# Designing a minibinder for a response regulator

The target is a response regulator from Alphaproteobacteria, possibly a single domain of the protein.

Target sequence: MFAEHKRLLAIDDDVSSAELIVRIAERCRYEAFATSDSRGVMNLASALKPSILAVDICMPNLDANDLFELLAGEQYRGRILIVSGQEPKVLEETRQRALALGLDAPFALLKPLDIPSLRNILLDRDLASAA

Starting binder sequence: GTIEIEVEGPKELSEEVKELARKMIEKAIEKFRNNPHLRPYLVWGEIEDSNGRYFVLVLMGRLSDSGDLNLLVKVMEKPLPN

A model of the two together, with the target as the first chain:
């Protein structure tokens, strides 16, 4: 097997959003996977060592603050893409908390997902604009 | 095409852990054969035996240009609880 080293893991219980993220990531040459089960995220992150975690912070069984603390404690070195159907202010506050923990979270996306924005993020084209 | 399986993990595993991994691999292959357009997916499980706790992961990647199906199997020992 000659797998690409770029991996994306999407954590989202909204099947439509998860499938869109995976499909676009595959077109951007990621090996992409999705799960709706937040309980396994830390084990999956350790096993996959994904370059991007796309996290839906609106999941009813996910505490984003706890997840970010665990990721920081495990020294996750990949990028976090925060996804939300919540208000932009909540999304930005959540992103700032991830940054305060030292995580690489330069972007956040509101649902419904804008395909061009997602593609640009996955290709790293707009990294400077997140700062 | 062929099926390529890459296995990562401890060199000595109980038959219980090996059987879980084998069943997960067989299920992944069966799903691909029944639906060759199946999107890449992952399946994971946890198992505890007399030697410890394990996390087992099977990743089914995309089909290669030559038609080969690639599976990556990772078995990880979990630390004991504090």
């Amino acid at each position: 097997m000659f797998a690409e080293h770029k991996r994306l893991l999407a954590i989202d219980d909204d099947v439509s959003s998860a499938e869109l993220i995976v499909r676009i990531a595959e077109r951007c040459r990621y090996e992409a996977f999705a799960t709706s089960d937040s309980r396994g995220v830390m084990n999956l992150a350790s096993a996959l060592k994904p370059s991007i975690l796309a996290v839906d912070i609106c999941m009813p069984n996910l505490d984003a603050n706890d997840l970010f603390e665990l990721l920081a404690g495990e020294q996750y070195r990949g990028r976090i893409l925060i996804v939300s159907g919540q208000e932009p202010k909540v999304l930005e506050e959540t992103r700032q908390r991830a940054l305060a923990l030292g995580l690489d979270a330069p972007f956040a996306l509101l649902k419904p997902l804008d395909i061009p924005s997602l593609r640009n993020i996955l290709l790293d084209r707009d990294l400077a604009s997140a700062a | 095409g062929t099926i390529e399986i890459e296995v990562e993990g401890p060199k000595e595993l109980s038959e219980e852990v090996k059987e879980l991994a084998r069943k997960m691999i067989e299920k992944a292959i069966e799903k691909f054969r029944n639906n060759p357009h199946l999107r890449p997916y992952l399946v994971w499980g946890e198992i505890e035996d007399s030697n410890g706790r394990y996390f087992v992961l099977v990743l089914m990647g995309r089909l290669s240009d030559s038609g080969d199906l690639n599976l990556l199997v990772k078995v990880m020992e979990k630390p004991l609880p504090n």

All structures and outcomes here come from computed predictions, not from measurements of binding.

## Design 1: position 59

Problem: What happens when the mutation leucine 59 to alanine shortens a side chain on the binder's third strand?

Solution: The modelled interface improves greatly, and this design becomes the parent, the basis for further mutations. Leu59 lies against target Phe33 and Leu48, whereas Ala59 has no lasting contact. The binder shifts: its Leu42 reaches target Leu48 and its Trp44 hydrogen-bonds to target Asp37, while its Glu46 and Phe55 lose contacts. Removing bulk may let the sheet settle more favorably.

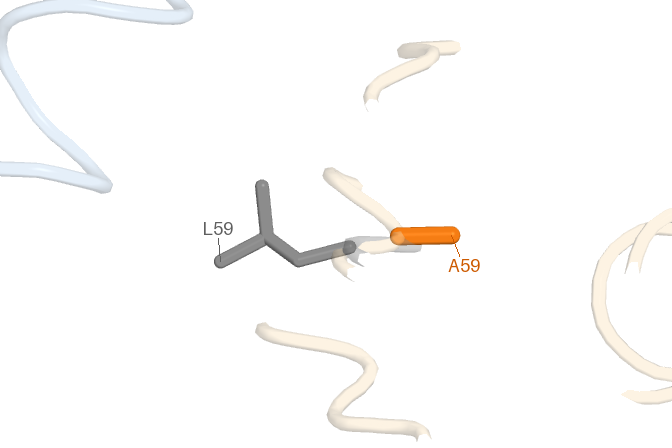
Leucine 59 to alanine, with the old binder laid onto the new pose, the old side chain gray and the new orange; target residues, otherwise blue, are too distant to appear. Only one of the repeated predictions is pictured each time, with dashes for its possible hydrogen bonds; the text follows the consensus of the predictions, so the two can differ.

## Design 2: position 78

Problem: Does lysine 78 to alanine, in a loop near the binder's end, make a difference?

Solution: The modelled interface is essentially unchanged, so the parent stays. The lysine's hydrogen bond to target Ser46 disappears. As the binder moves, its Pro40 trades target Phe33 for Glu19, Val22 and a backbone hydrogen bond with Ala34. The lysine's bond seems dispensable, or the new contacts offset its loss.

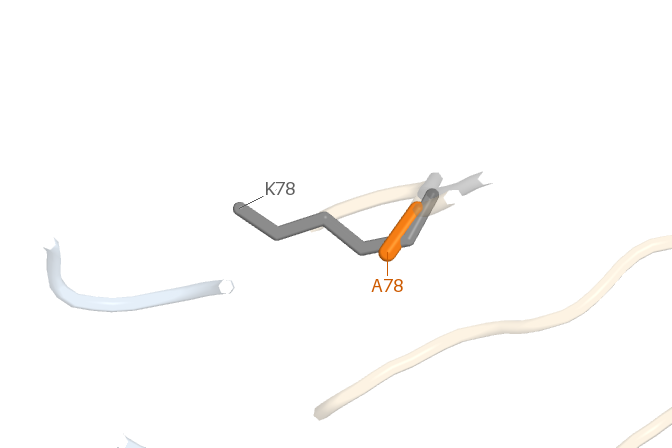
Lysine 78 to alanine, with the old binder laid onto the new pose and no target residue near enough to draw.

## Design 3: position 40

Problem: How does the binder respond to proline 40 to leucine, on its second strand?

Solution: The modelled interface deteriorates sharply. Pro40 rests on target Phe33, but the leucine variant cannot be placed reliably, so its contacts are unknown. Leucine is larger, branched and less restrictive of the backbone; which difference matters is unclear. The parent is kept.

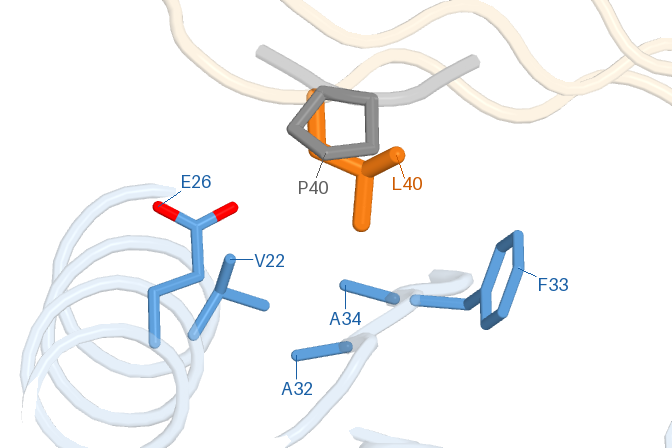
Proline 40 to leucine, beside target Val22, Glu26, Ala32, Phe33 and Ala34.

## Design 4: position 56

Problem: What follows from valine 56 to threonine, on the binder's third strand?

Solution: The modelled interface deteriorates greatly, and valine stays. Val56 sits against Asn43 on a target helix, while threonine leaves the binding arrangement uncertain. The two side chains have similar shapes, so the cost may come from putting a hydroxyl where a methyl group is sheltered from water.

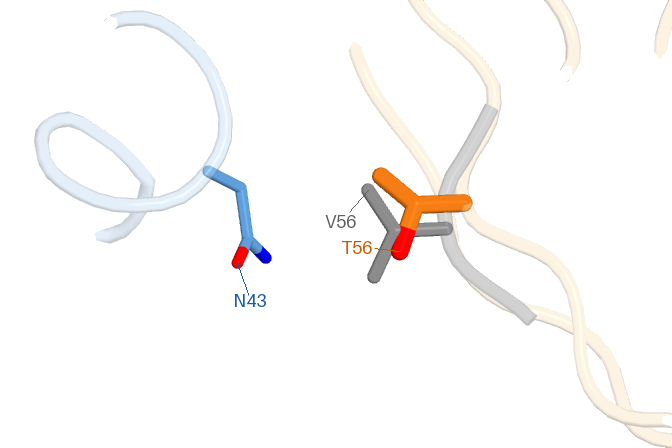
Valine 56 to threonine, next to target Asn43.

## Design 5: position 43

Problem: On the binder's second strand, what does valine 43 to leucine do?

Solution: The modelled interface deteriorates markedly, so the mutation is dropped. Val43 only grazes target Leu44, and the new leucine has no persistent contact. Binder Met76 also loses touch with target Ser46. These small changes do not explain so large an effect, though valine's greater preference for strands may contribute.

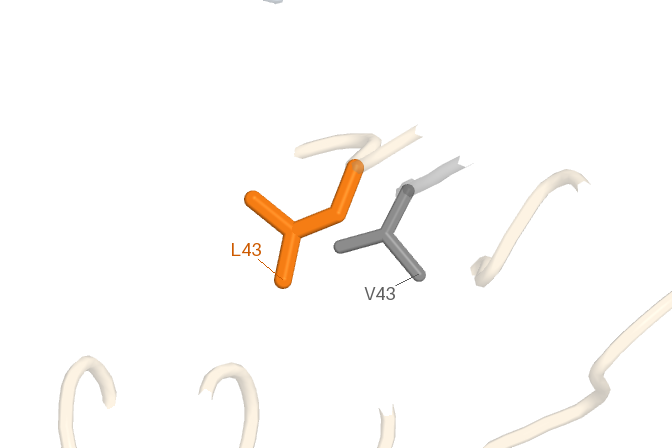
Valine 43 to leucine, with no target residue close enough to show.

## Design 6: position 76

Problem: How does methionine 76 to tyrosine fare on the binder's fourth strand?

Solution: The modelled interface deteriorates steeply, and the parent stands. Met76 nestles against target Ser46 and Ala47, but no dependable placement emerges with tyrosine. Flexible methionine can probably follow this helix surface in a way that a rigid ring cannot.

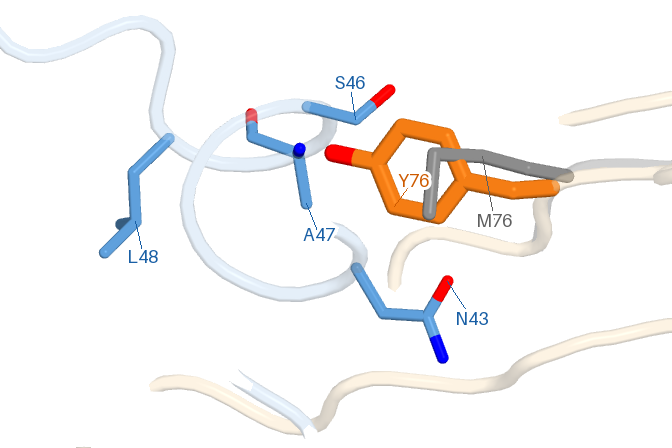
Methionine 76 to tyrosine, laid onto the parent's pose near target Asn43, Ser46, Ala47 and Leu48.

## Design 7: position 74

Problem: What is the effect of lysine 74 to asparagine, also on the binder's fourth strand?

Solution: The modelled interface deteriorates greatly, so lysine remains. Lys74 lies against target Ala47 and hydrogen-bonds to its backbone. With asparagine, the binder's position is uncertain. The shorter polar side chain may lack the reach and nonpolar surface to cover that alanine.

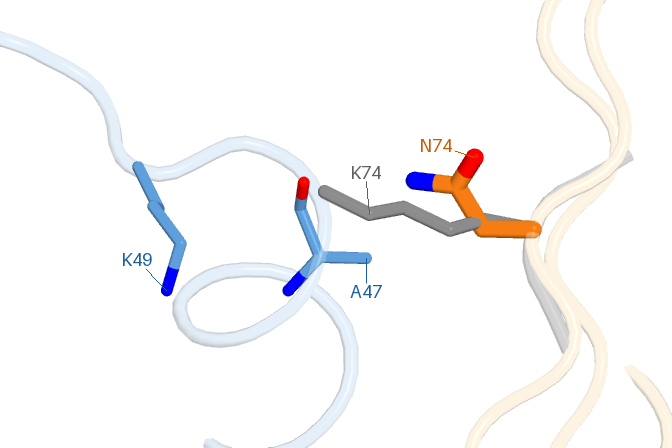
Lysine 74 to asparagine, laid onto the parent's pose near target Ala47 and Lys49.

## Design 8: position 44

Problem: What comes of tryptophan 44 to lysine, on the binder's second strand?

Solution: The modelled interface deteriorates severely, and the parent is retained. Trp44 spreads across target Arg39, Gly40, Asn43 and Leu44 and hydrogen-bonds to target Asp37. The lysine variant has no trustworthy placement. A thin, charged chain is probably a poor substitute for a broad ring over the flat patch that glycine leaves on a helix.

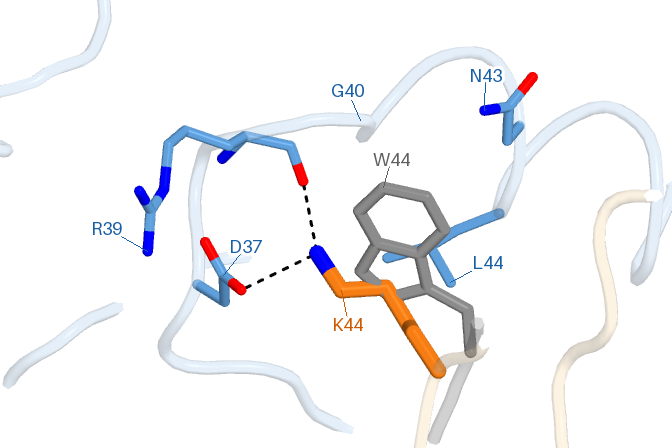
Tryptophan 44 to lysine, among target Asp37, Arg39, Gly40, Asn43 and Leu44.

## Design 9: position 62

Problem: How does arginine 62 to tyrosine, on the binder's third strand, turn out?

Solution: The modelled interface deteriorates by a wide margin, and arginine stays. Arg62 leans on target Glu31, whereas the tyrosine variant's contacts cannot be assigned with confidence. The parent shows no salt bridge here, but a positive, flexible side chain may still suit this acidic neighbor.

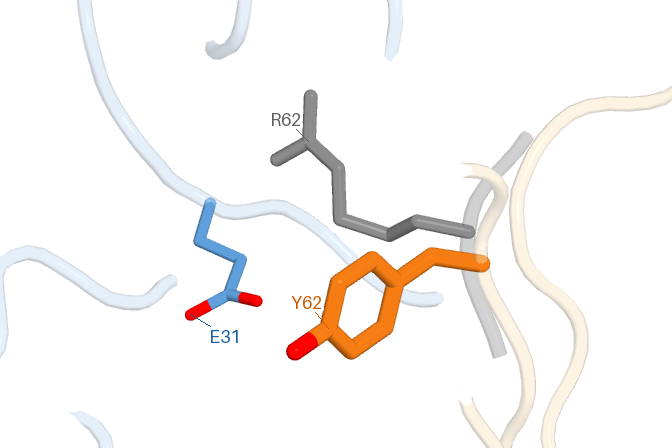
Arginine 62 to tyrosine, beside target Glu31.

## Design 10: positions 39 and 61

Problem: What happens when arginine 39 to tryptophan, in a binder loop, joins glycine 61 to arginine, on the third strand?

Solution: The modelled interface deteriorates greatly, and neither is kept. In the parent, binder Arg39 has no stable contact and Gly61 just brushes target Phe33. Now Trp39 meets target Glu19 and Val22, while Arg61 lies on Phe33 and forms a salt bridge with target Glu31. However, the binder shifts, separating its Leu42 from target Leu48 and costing its Trp44 contacts with target Asp37 and Asn43. The gains may not repay that displacement, and the two mutations' effects cannot be separated.

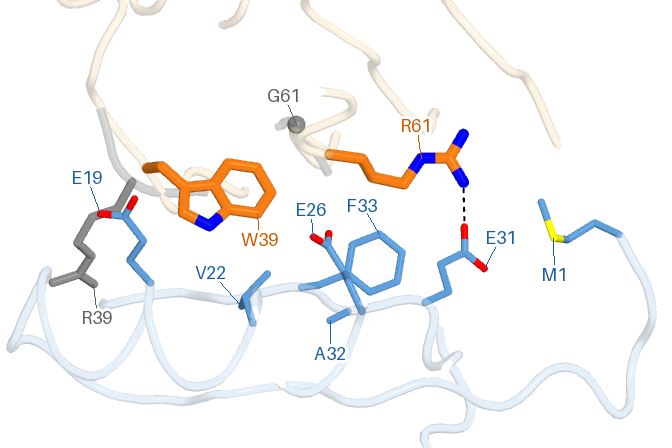
Arginine 39 to tryptophan and glycine 61 to arginine, with the old binder laid onto the new pose near target Glu19, Val22, Glu31 and Phe33.

## Design 11: position 44

Problem: What does tryptophan 44 to phenylalanine do on the binder's second strand?

Solution: The modelled interface deteriorates sharply, leaving the parent in place. Phenylalanine offers less surface for the patch around target Gly40 and cannot donate tryptophan's hydrogen bond to target Asp37. No reliable arrangement is found, suggesting that aromatic character alone is insufficient.

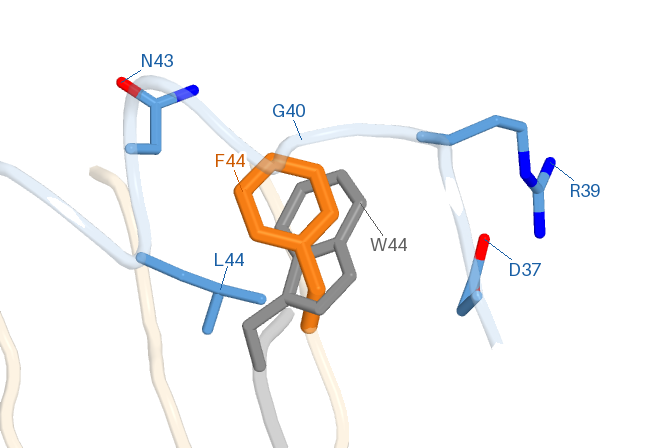
Tryptophan 44 to phenylalanine, facing target Asp37, Arg39, Gly40, Asn43 and Leu44.

## Design 12: positions 56 and 58

Problem: How do valine 56 to serine and valine 58 to histidine act together on the binder's third strand?

Solution: With this pair the modelled interface deteriorates greatly, so both valines stay. Val56 touches target Asn43, and Val58 touches target Leu44 and Ala47. The variant's placement is doubtful. Polar replacements plausibly weaken the nonpolar face presented to the helix, although their separate effects are unknown.

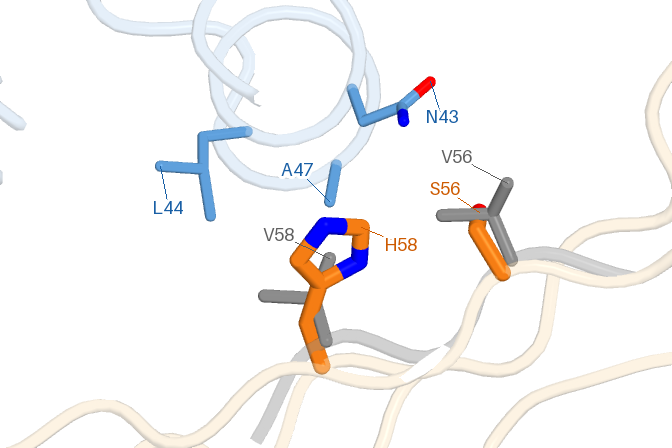
Valine 56 to serine and valine 58 to histidine, laid onto the parent's pose near target Asn43, Leu44 and Ala47.

## Design 13: position 44

Problem: What results from tryptophan 44 to tyrosine on the binder's second strand?

Solution: The modelled interface deteriorates severely, and tryptophan is retained. Its contacts from target Asp37 to Leu44 give way to an uncertain arrangement, even though tyrosine can donate a hydrogen bond. Taken with lysine and phenylalanine, this suggests that the size and shape of the double ring matter.

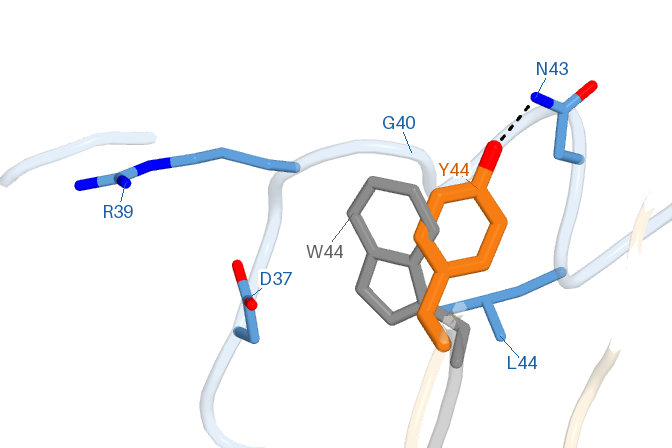
Tryptophan 44 to tyrosine, alongside target Asp37, Arg39, Gly40, Asn43 and Leu44.

## Design 14: positions 39 and 42

Problem: What if arginine 39 to glutamate, in a binder loop, accompanies leucine 42 to valine, on the second strand?

Solution: The modelled interface deteriorates markedly, and both are discarded. Binder Arg39 has no regular partner, but Leu42 spans target Phe33, Leu44 and Leu48. The variant cannot be positioned with confidence. Valine may be too short for this hydrophobic patch, though the charge reversal could also contribute.

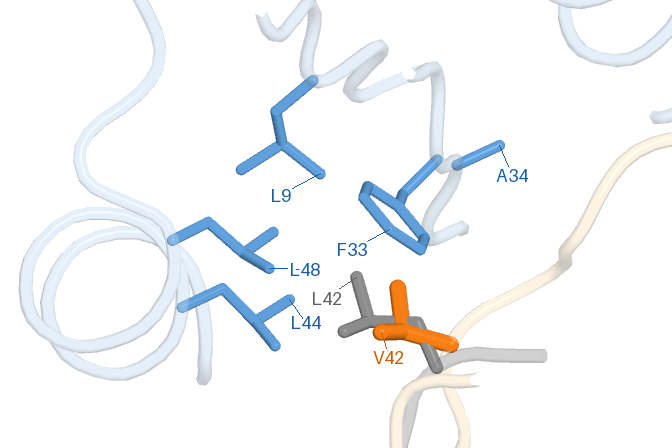
Leucine 42 to valine, near target Leu9, Phe33, Ala34, Leu44 and Leu48.

## Design 15: position 74

Problem: How does lysine 74 to tyrosine fare on the binder's fourth strand?

Solution: The modelled interface improves, making this the new parent. Tyr74 gives up lysine's hydrogen bond to the target Ala47 backbone, still lies against that residue, and hydrogen-bonds to target Arg7. In the shifted complex, binder Glu6 forms a salt bridge with Arg7, while binder Leu42 and Trp44 lose some contacts. Tyrosine may help by removing a positive charge near the arginine while keeping the reach that asparagine lacks.

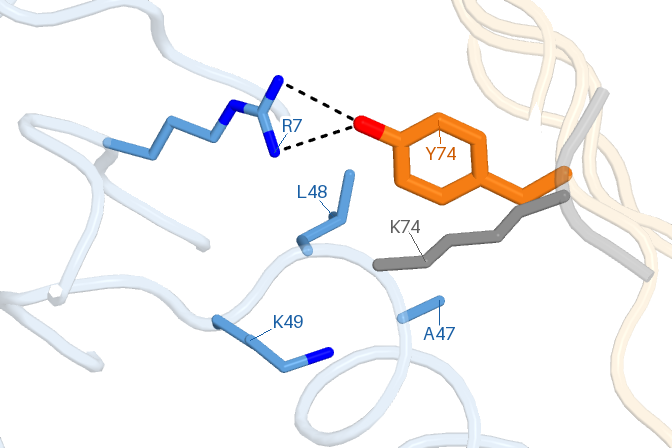
Lysine 74 to tyrosine, beside target Arg7, Ala47, Leu48 and Lys49.

## Design 16: positions 61 and 78

Problem: What follows from glycine 61 to arginine, on the binder's third strand, with lysine 78 to methionine, in its closing loop?

Solution: The modelled interface deteriorates greatly, so neither carries forward. Gly61 skims target Glu31 and Phe33, and Lys78 skims target Asn43; neither replacement holds a contact. The salt bridge from binder Glu6 to target Arg7 also goes. Both designs containing Arg61 fare badly, which casts suspicion on it, but neither tests it alone.

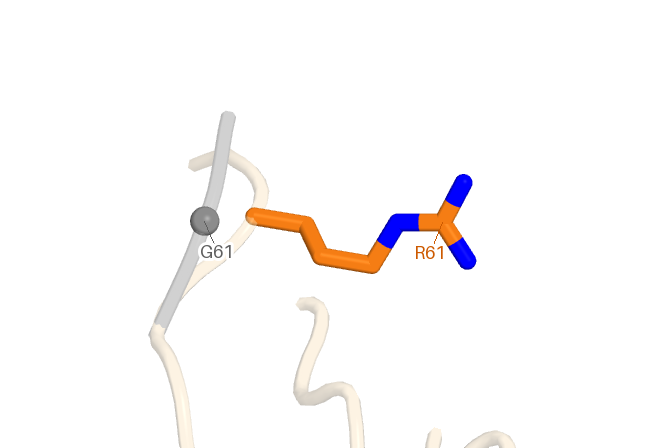
Glycine 61 to arginine, with the old binder laid onto the new pose and no target residue within drawing range.

## Design 17: position 60

Problem: What is the effect of methionine 60 to valine, on the binder's third strand?

Solution: The modelled interface deteriorates, and methionine stays. Val60 sits more fully on target Phe33, which Met60 only brushes. The binder moves, gaining hydrogen bonds to the target backbone at Asp12 and Ala34 but losing its salt bridge to target Arg7 and its Trp44 contact with target Asp37. This mixed exchange does not clearly explain the decline.

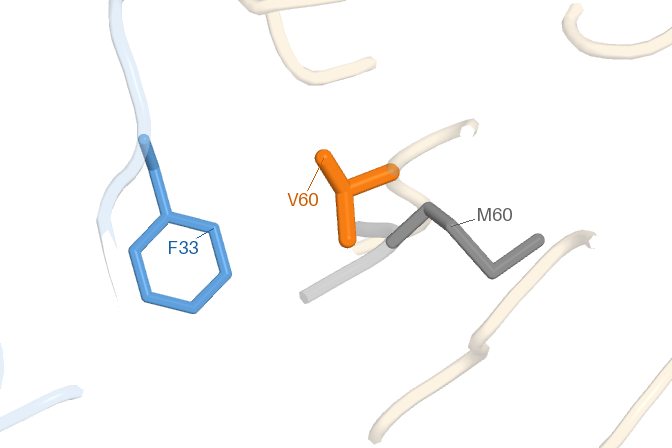
Methionine 60 to valine, next to target Phe33.

## Design 18: positions 42 and 72

Problem: How do leucine 42 to tyrosine and leucine 72 to tyrosine combine on the binder's second and fourth strands?

Solution: The modelled interface deteriorates steeply, and the parent stands. Both leucines contact target Phe33, and Leu42 also meets target Leu44. With two tyrosines, no credible placement emerges. Their bulk and hydroxyls may disturb this hydrophobic cluster, but either mutation or both could be responsible.

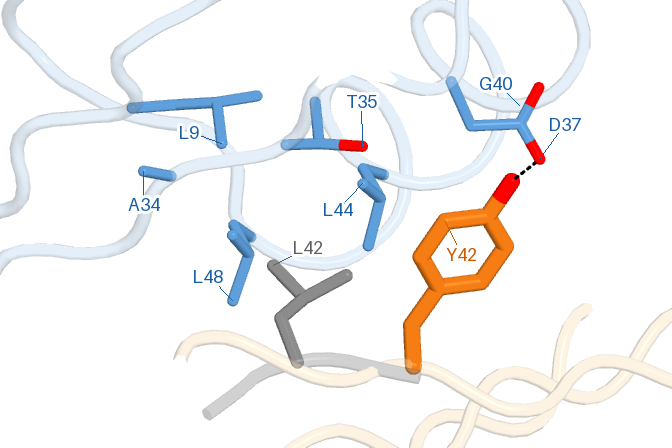
Leucine 42 to tyrosine, near target residues including Leu9, Ala34, Leu44 and Leu48.

## Design 19: positions 27 and 40

Problem: What happens with lysine 27 to aspartate, in the binder's helix, and proline 40 to tyrosine, on its second strand?

Solution: The modelled interface improves, and both mutations are kept. Neither residue at position 27 holds a target contact. Tyr40 retains proline's contacts with target Val22 and Ala34 and adds Phe33. As the binder shifts, its Leu42 regains target Leu48 and its Trp44 again hydrogen-bonds to target Asp37, although the salt bridge to target Arg7 is lost. A flat ring may fit here in a way leucine does not, but the parent has changed since that test, and Asp27 may also contribute.

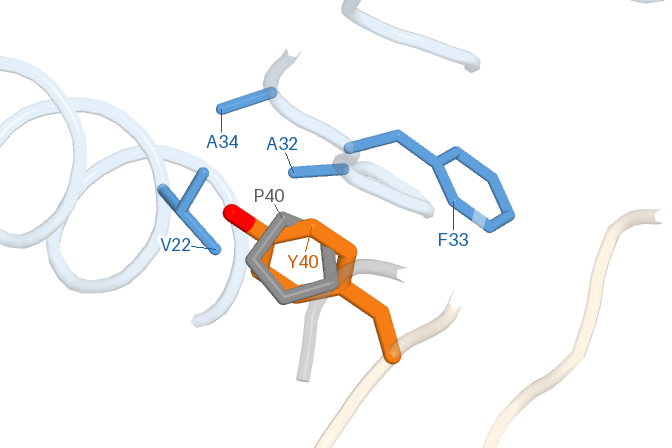
Proline 40 to tyrosine, with the old binder laid onto the new pose near target Val22, Ala32, Phe33 and Ala34.

## What the predictions favor

Design 19 is the best overall, with a confidently predicted interface that improves greatly on the start. It carries lysine 27 to aspartate, proline 40 to tyrosine, leucine 59 to alanine and lysine 74 to tyrosine.

Final binder sequence: GTIEIEVEGPKELSEEVKELARKMIEDAIEKFRNNPHLRYYLVWGEIEDSNGRYFVLVAMGRLSDSGDLNLLVYVMEKPLPN

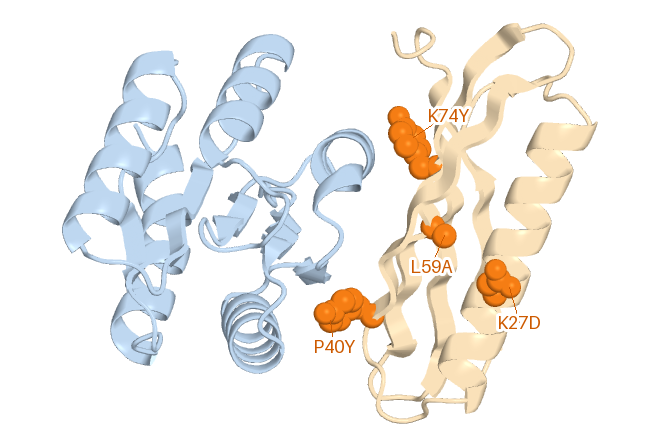
The final complex, with the target pale blue, the binder pale orange and the side chains that differ from the start as orange spheres.

The predictions favor a largely nonpolar sheet laid across target Phe33 and the target helix from Arg39 to Leu48. On the binder, position 44 calls for tryptophan's broad ring over target Gly40. Binder Leu42 and Met60 cover target Phe33 and Leu48, while compact Val56 and Val58 and flexible Met76 follow the helix. Small alanine is preferred to leucine at binder position 59.

Around this core, tyrosine suits binder position 74, beside target Ala47, and appears to suit position 40, at least together with Asp27. Binder Arg39 and Arg62 supply positive charges that pair with target Glu26. Binder Lys78 hydrogen-bonds to target Ser46 but seems less important.

The predictions disfavor smaller side chains at binder position 44, polar replacements for the valines facing the helix, leucine at 40 or 43, valine at 60, asparagine at 74, and tyrosine at 62 or 76. Paired mutations also caution, less conclusively, against resizing Leu42 or replacing Gly61 with arginine.